Nanobody design against an Alternaria Ecp2 effector protein

The starting design is a nanobody modelled with its CDR2 and CDR3 loops against an Ecp2 effector domain-containing protein from Alternaria. All structures and effects here are computed predictions and may not match real binding.

Target sequence: MALYTIFFAFTLLSPLTNALPNSLPVLNTITTETWQNLRLDMHMMSIGTGIPGNPPWPEDSKSDSTIDFDVMVPAATELAKWNCQGAMANGTIMERLIDCVRYEEDGEGGLMFGMQKYDGLGERRAELSFSLWLYRNRQDGDLFVSTYSGHTAITANDAKEPTSYLTCLQGKPHDGLRCKIKSYLSVNKELVIEGSAA

Starting nanobody: EVQLLESGGGLVQPGGSLRLSCAASGRTISDFILAWFRQAPGKERELVSEIYPSGNKLYADSVKGRFTISRDNSKNTLYLQMNSLKPEDTAVYYCNALEMTLESRTRYWGQGTLVTVSS

Backbone model:
Amino acid sequence: MALYTIFFAFTLLSPLTNALPNSLPVLNTITTETWQNLRLDMHMMSIGTGIPGNPPWPEDSKSDSTIDFDVMVPAATELAKWNCQGAMANGTIMERLIDCVRYEEDGEGGLMFGMQKYDGLGERRAELSFSLWLYRNRQDGDLFVSTYSGHTAITANDAKEPTSYLTCLQGKPHDGLRCKIKSYLSVNKELVIEGSAA
Amino acid sequence: EVQLLESGGGLVQPGGSLRLSCAASGRTISDFILAWFRQAPGKERELVSEIYPSGNKLYADSVKGRFTISRDNSKNTLYLQMNSLKPEDTAVYYCNALEMTLESRTRYWGQGTLVTVSS
């Protein structure tokens, strides 16, 4: 009686308990990547083009807001430099994904970016308080969908804030704000994003 | 919703050429990542090539130099030009469209078109 039970239990345990390796082949590569921004420039126009009771801004002073940045992405045999650029209607940020372009050759795989309003430090203009999202697509098995994603919050003009990478300055009238990283109102740390497999 | 319809498969001799098409309907796919996959009998489905909205492209090593992916956004259509075909290219070829947003990923697949490379 006891011998039959032992045989049956042993047979049931050996072939069916290894389900975890079946879920792992999707991620048989490095599960995280570090993405370092080398340069980030923004030109941010305001949605409000005038003060009530004043004439509106001249049409030749109205333009789209822009973002333009470079990022290093580790690859199997080399680091890859990518350029990411976007344009957005005045006073907005773009919440859809935009392709980036590899500097040195027509890219293999893909890199995309998006922006999302960041409310972690309270109500702010989205152009001055946003999460920068990166999505790195790599070939994987039967789908190219092995996506590494990561984000970081980016705010401006307060070097005491851990997210305040941007120094944003207004120059000429009706020119909006021009922003860059690693300047005198910026937090003193490198802008990095950790990408992980989703 | 997006519907994908492949065409252009068939029987061809080694060294021959075929052009696959994938017509999309329901929505414009100009912002989608488009791809061709293939699956040979008894094997796993594999990526053949993909093309990004920016024009960036990727080719599997086994098809580089022989296959060319392209898209025509005015016709809402993806293409694969296959040259110098080999028996190893025999498979069902699938069109894939991927819509990515910050919060979601949605895949659309075609039904597949059979390519047979045989004497």

Numbering runs sequentially along each chain and follows no antibody scheme. In CDR2, Y52, S54 and L58 lie against target loops at D99 and E108 to G110. In CDR3, M100, L102 and R105 gather around target Y135. At the edges, binder D31 and K64 form salt bridges with target R96 and E108. Each round mutates the template, the best design so far, and is compared with it.

As a result of R107H in CDR3, predicted affinity is neither gained nor lost. The arginine only grazes target V145 and the histidine finds no steady partner, so the interface scarcely changes. The template stays.

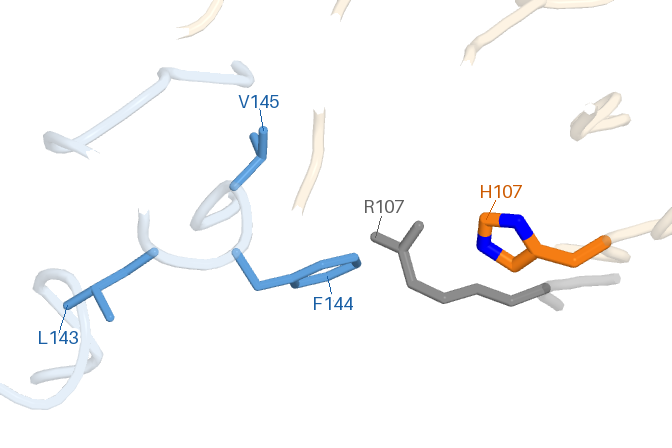
R107H beside target L143, F144 and V145, with the old side chain gray, the new one orange and target residues blue. Dashes in these pictures mark polar contacts in a single prediction; a bond that most other predictions lack is treated as absent in the text.

Were the binder to take on Y52W and R105Q, the expected result would be little change in binding. The pose shifts, and the larger ring trades tyrosine's contacts at target D99 and G109 for L111, M112, R136 and N137. Binder Q105 still touches target T147 but leaves Y135. Gains may offset losses, and the template stays.

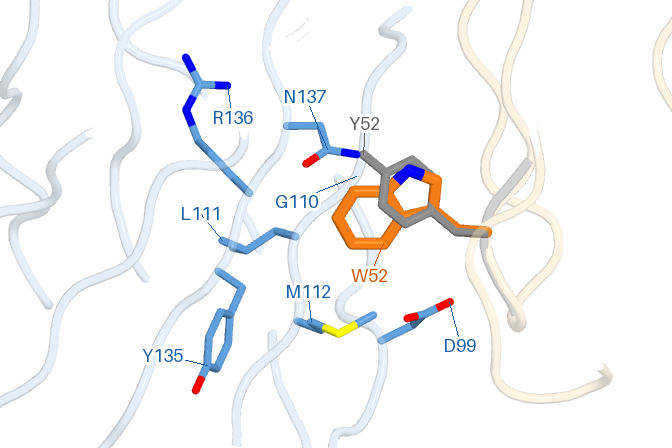
Y52W with target D99, G110 to M112 and Y135 to N137, the old binder laid onto the new pose.

All told, the L58M and T101I variant is predicted to bind more weakly. Binder L58 rests on target E108 and G109, while T101 skims target L97 and Y135. The variant cannot be placed with confidence, leaving the cause unclear, and is dropped.

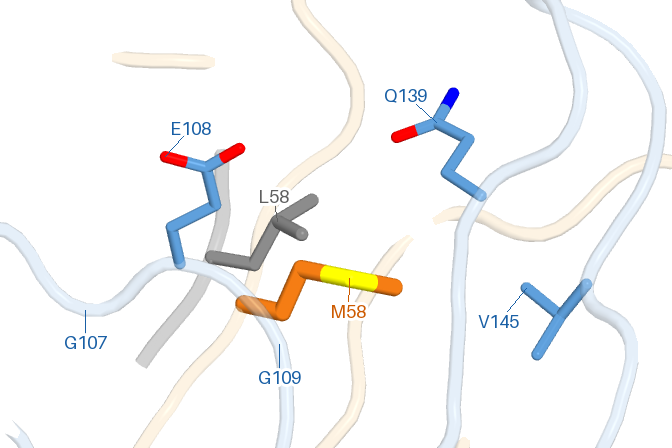
L58M near target G107 to G109, Q139 and V145.

As a result of I33L and L58F, much predicted affinity is lost. I33, in CDR1, lies lightly against target M112 and N137. A rigid ring at binder position 58 might crowd the target's E108 loop, but no reliable pose emerges to show this. Neither mutation is kept.

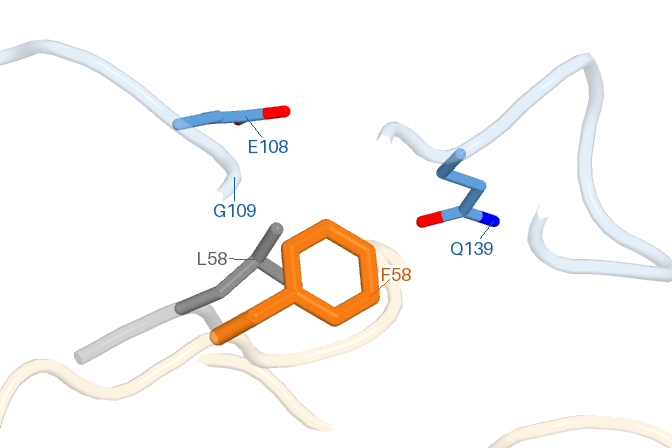
L58F near target E108, G109 and Q139.

Were the binder to take on P53Y in CDR2, the modelled result would be a large improvement in binding. Proline only brushes target D99, whereas tyrosine rests on target L97 and D99 and hydrogen bonds to D99 through its backbone. Binder E50 also gains a hydrogen bond to target N137. Proline restricts the backbone and lacks an amide hydrogen, so its removal may matter more than the added ring. This becomes the template.

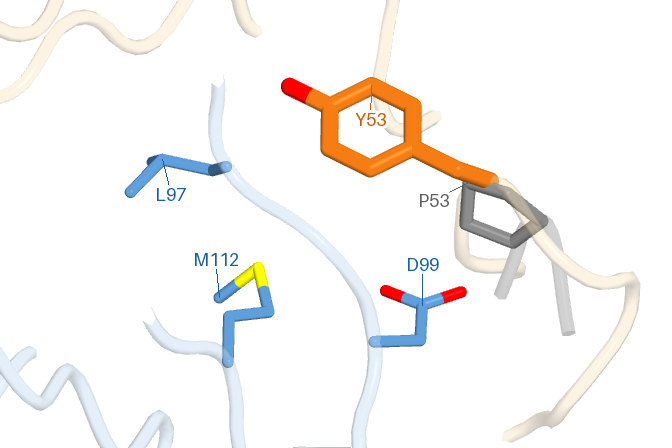
P53Y with target L97, D99 and M112.

All told, the T101I and R105M variant is expected to bind far more weakly and is discarded. Binder R105 lies on target Y135 and T147 and hydrogen bonds to S149, a bond methionine cannot replace. With no dependable pose, and T101I also present in an earlier loss, neither mutation can be singled out.

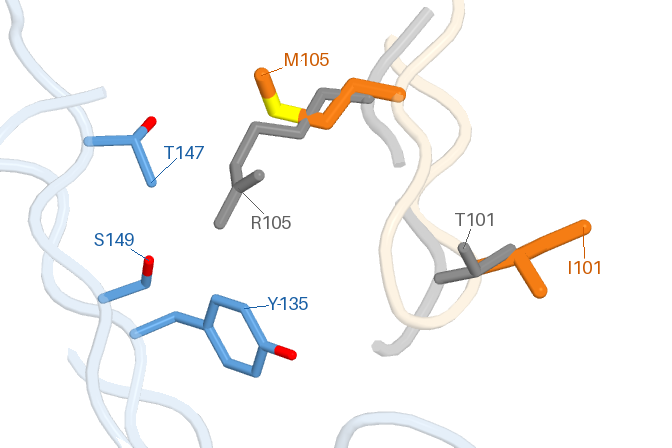
R105M and T101I with target Y135, T147 and S149, the variant laid onto the earlier design's pose.

As a result of Y53R and Y59F, computed affinity stays about level. Arginine keeps the backbone bond to target D99 and adds a salt bridge there, but approaches the like charge of target R96, which may cancel the benefit. Binder position 59 just reaches target Q139 with either ring. The template stays.

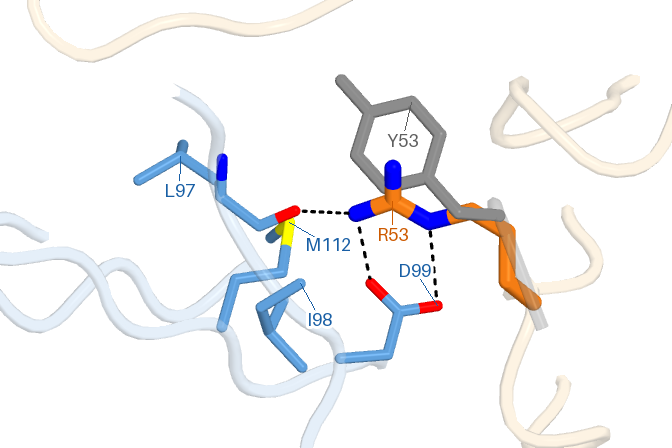
Y53R with target L97, I98, D99 and M112.

Were the binder to take on Y53P and L98V, the predicted result would be a loss of binding. Restoring proline shifts the pose and removes both the backbone bond to target D99 and binder E50's bond to target N137. Binder position 98 has no lasting contact either way, making proline the likelier cause. Both are dropped.

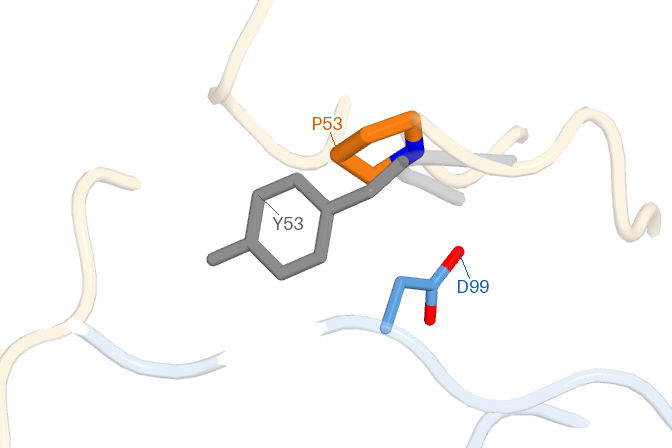
Y53P beside target D99, with the old binder laid onto the new pose.

All told, the Y53F and K57Q variant is modelled as binding far more weakly. Phenylalanine keeps a ring for target L97, and K57 holds target G107 and G109 through backbone bonds that glutamine could also make. These contacts do not explain the loss, and the pose is uncertain. The template stays.

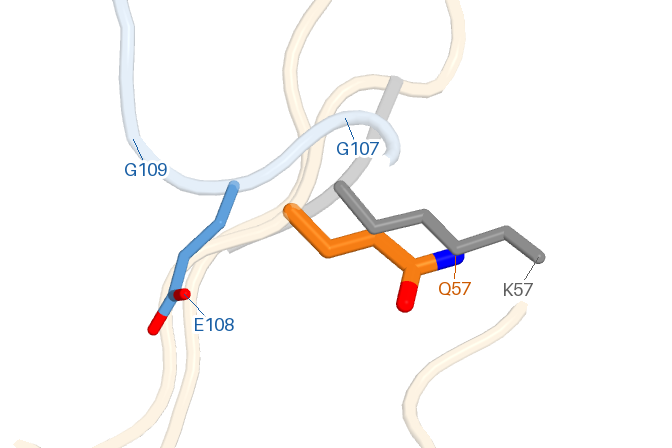
K57Q beside target G107, E108 and G109.

As a result of L58A and R105N, expected affinity falls steeply. Binder L58 now only grazes target N137 and V145, while R105 reaches target Y135, T147 and S149. Shortening both may leave gaps, though no trustworthy pose confirms it. Neither is kept.

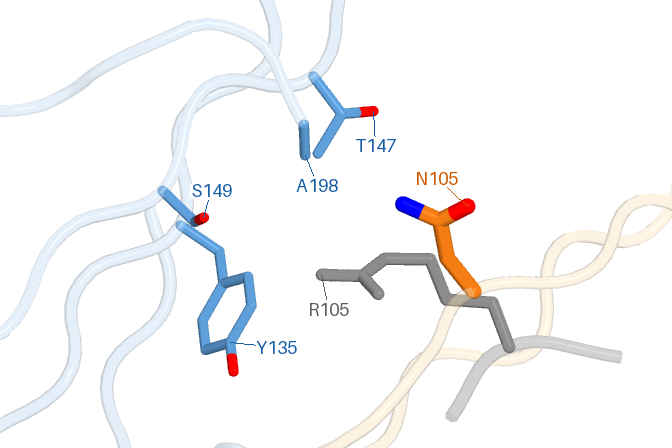
R105N with target Y135, T147, S149 and A198.

Were the binder to take on E50T and E103G, the computed result would be a large loss of binding. E50 hydrogen bonds to target N137, and E103 bonds to target Q116 while lying on W133. Threonine is probably too short to substitute, and glycine has no side chain. The variant lacks a clear pose and is dropped.

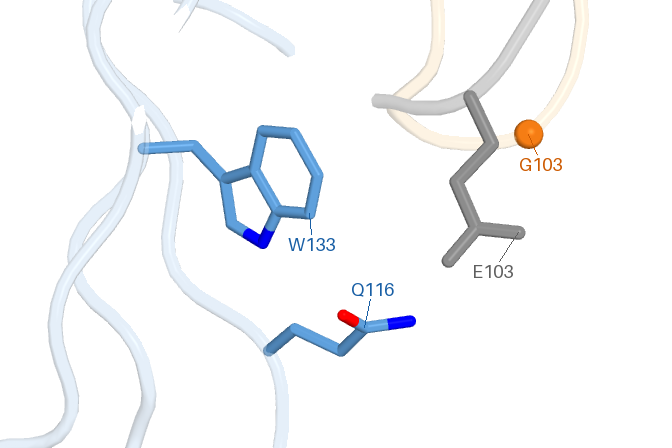
E103G with target Q116 and W133.

All told, the N56G and R105Q variant is predicted to bind more strongly. Glycine gives up hydrogen bonds to the backbone of target C100 and E108, glutamine retains only target T147, and binder L58 newly meets target R138. The contacts offer little explanation, though glycine may let CDR2 turn more easily. Both mutations enter the template.

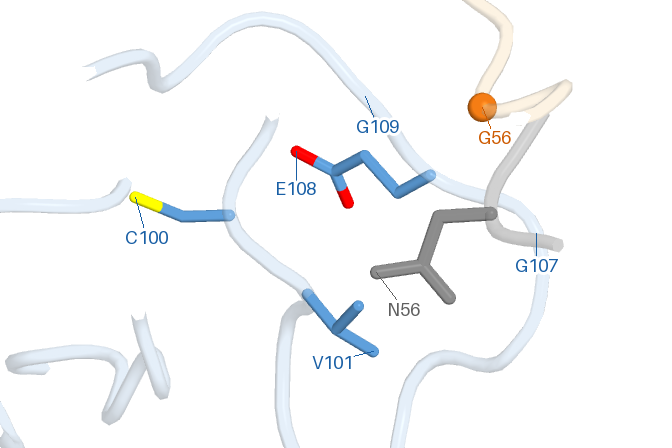
N56G with target C100, V101 and G107 to G109.

As a result of Y52N and Q105Y, predicted affinity drops sharply. Binder Y52 covers target G109, G110, M112 and N137, more surface than asparagine can span, and a ring at binder position 105 might crowd target T147. Without a settled pose, both ideas remain guesses. The template stays.

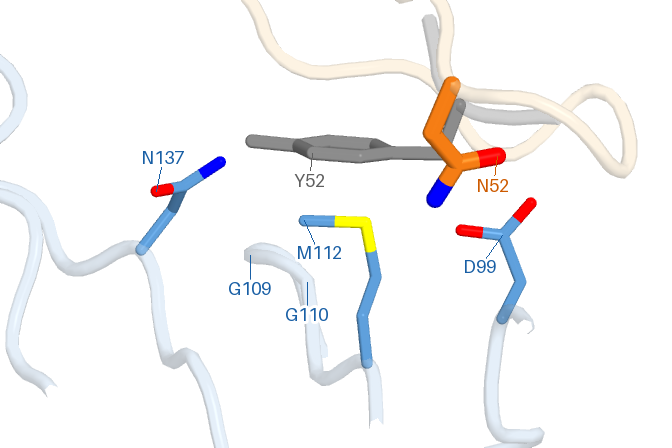
Y52N with target D99, G109, G110, M112 and N137.

Were the binder to take on Y52W and S54G, the expected result would be a large loss of binding. The pair removes the hydroxyl groups of Y52 and S54, which hydrogen bond to target N137 and D99 respectively. No convincing pose appears, so what replaces those contacts is unknown. The template stays.

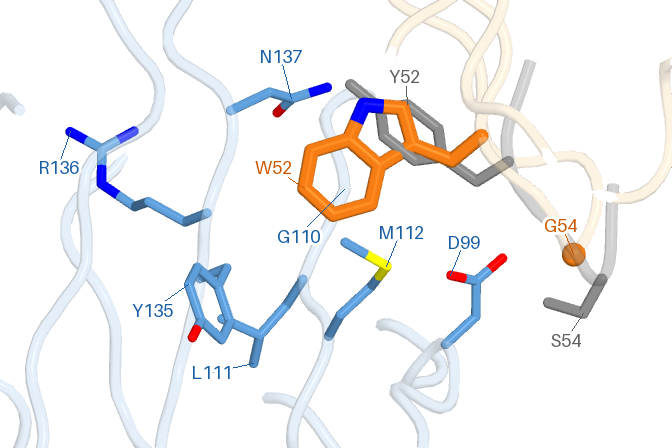
Y52W and S54G with target D99, G110 to M112 and Y135 to N137.

All told, the Y52W, S54G and R107N variant is computed to bind more strongly. In a shifted pose, W52 spreads across target G110 to M112, R136, N137 and T147, and G54 keeps the backbone bond to target D99. Binder R107 only skims target N137, but N107 hydrogen bonds to target R138 and rests on V145. Framework residues F37 and L47 also close on target R138.

Only R107N separates this variant from the previous one, so it makes the difference in this background. A short, neutral amide plausibly accommodates the target arginine where another arginine would repel it, although histidine brought no predicted gain in the starting design. All three mutations enter the template.

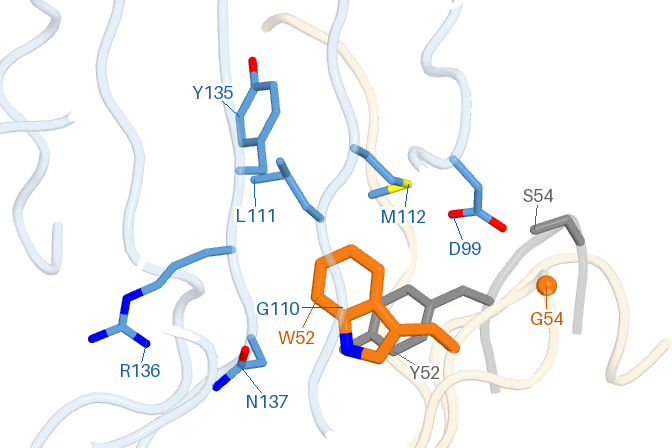
Y52W and S54G with target D99, G110 to M112 and Y135 to N137.

As a result of A35S and G56P, modelled affinity falls heavily. Serine, in CDR1, turns a slight contact with target R138 into a hydrogen bond, and proline grazes target G109 as glycine does. However, binder E50 loses its packing on target N137 and its bond to the R138 backbone, and W52 leaves target T147. Proline may distort CDR2, or serine may disturb the fit around R138. Both are dropped.

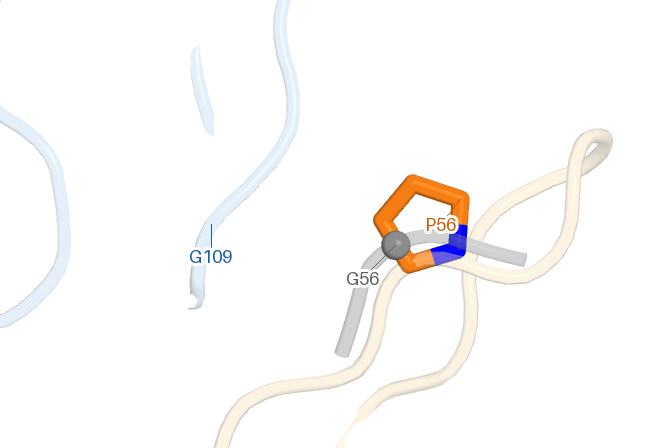
G56P beside target G109.

Were the binder to take on Y53L and T101Q, the predicted result would be an improvement in binding. Leucine sits more loosely than tyrosine against target D99 and M112, and glutamine, like threonine, only brushes target L97 and Y135. These contacts do not account for the gain. Both mutations are kept.

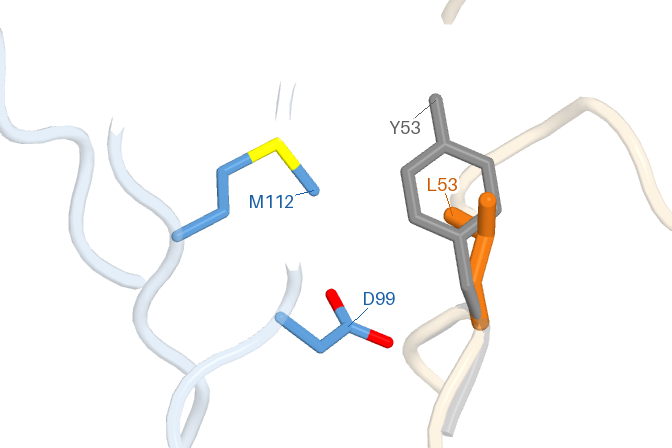
Y53L with target D99 and M112.

This last template is the best overall, with a confidently modelled interface and far stronger predicted binding than the start. It carries Y52W, P53L, S54G, N56G, T101Q, R105Q and R107N.

Final nanobody: EVQLLESGGGLVQPGGSLRLSCAASGRTISDFILAWFRQAPGKERELVSEIWLGGGKLYADSVKGRFTISRDNSKNTLYLQMNSLKPEDTAVYYCNALEMQLESQTNYWGQGTLVTVSS

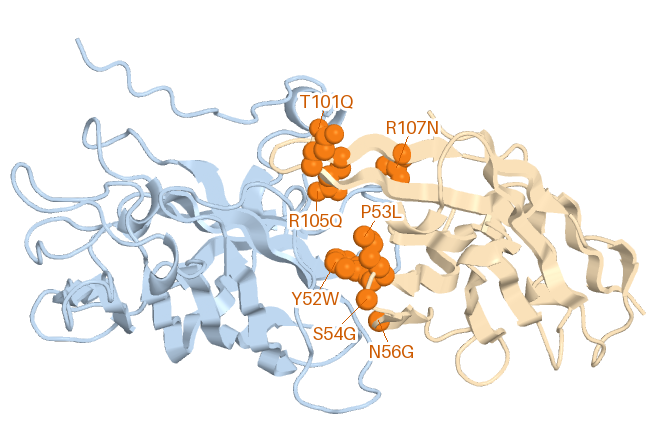
The final complex, with the target pale blue, the binder pale orange and side chains that differ from the start as orange spheres.

The predictions favor a binder that surrounds target R138, with acidic E50 for a salt bridge, neutral amides N96 and N107 for hydrogen bonds, and hydrophobic F37, L47 and L98 for packing. They favor a large aromatic at binder position 52 over target M112 and N137, with tryptophan plus G54 paying off only alongside N107. In CDR3, hydrophobic M100 and L102 cover the target strands around W133 and Y135, while polar E103 and Q105 bond to target Q116 and T147. The CDR2 backbone holds target D99, E108 and G109, and binder K64 pairs with target E108. Several of these positions were never varied, so their support comes from the modelled structure alone.

The predictions argue against proline at binder position 53. More tentatively, because these changes came in pairs, they disfavor proline at 56, isoleucine at 101, replacing L58, and shortening the side chains at 50, 52 or 103.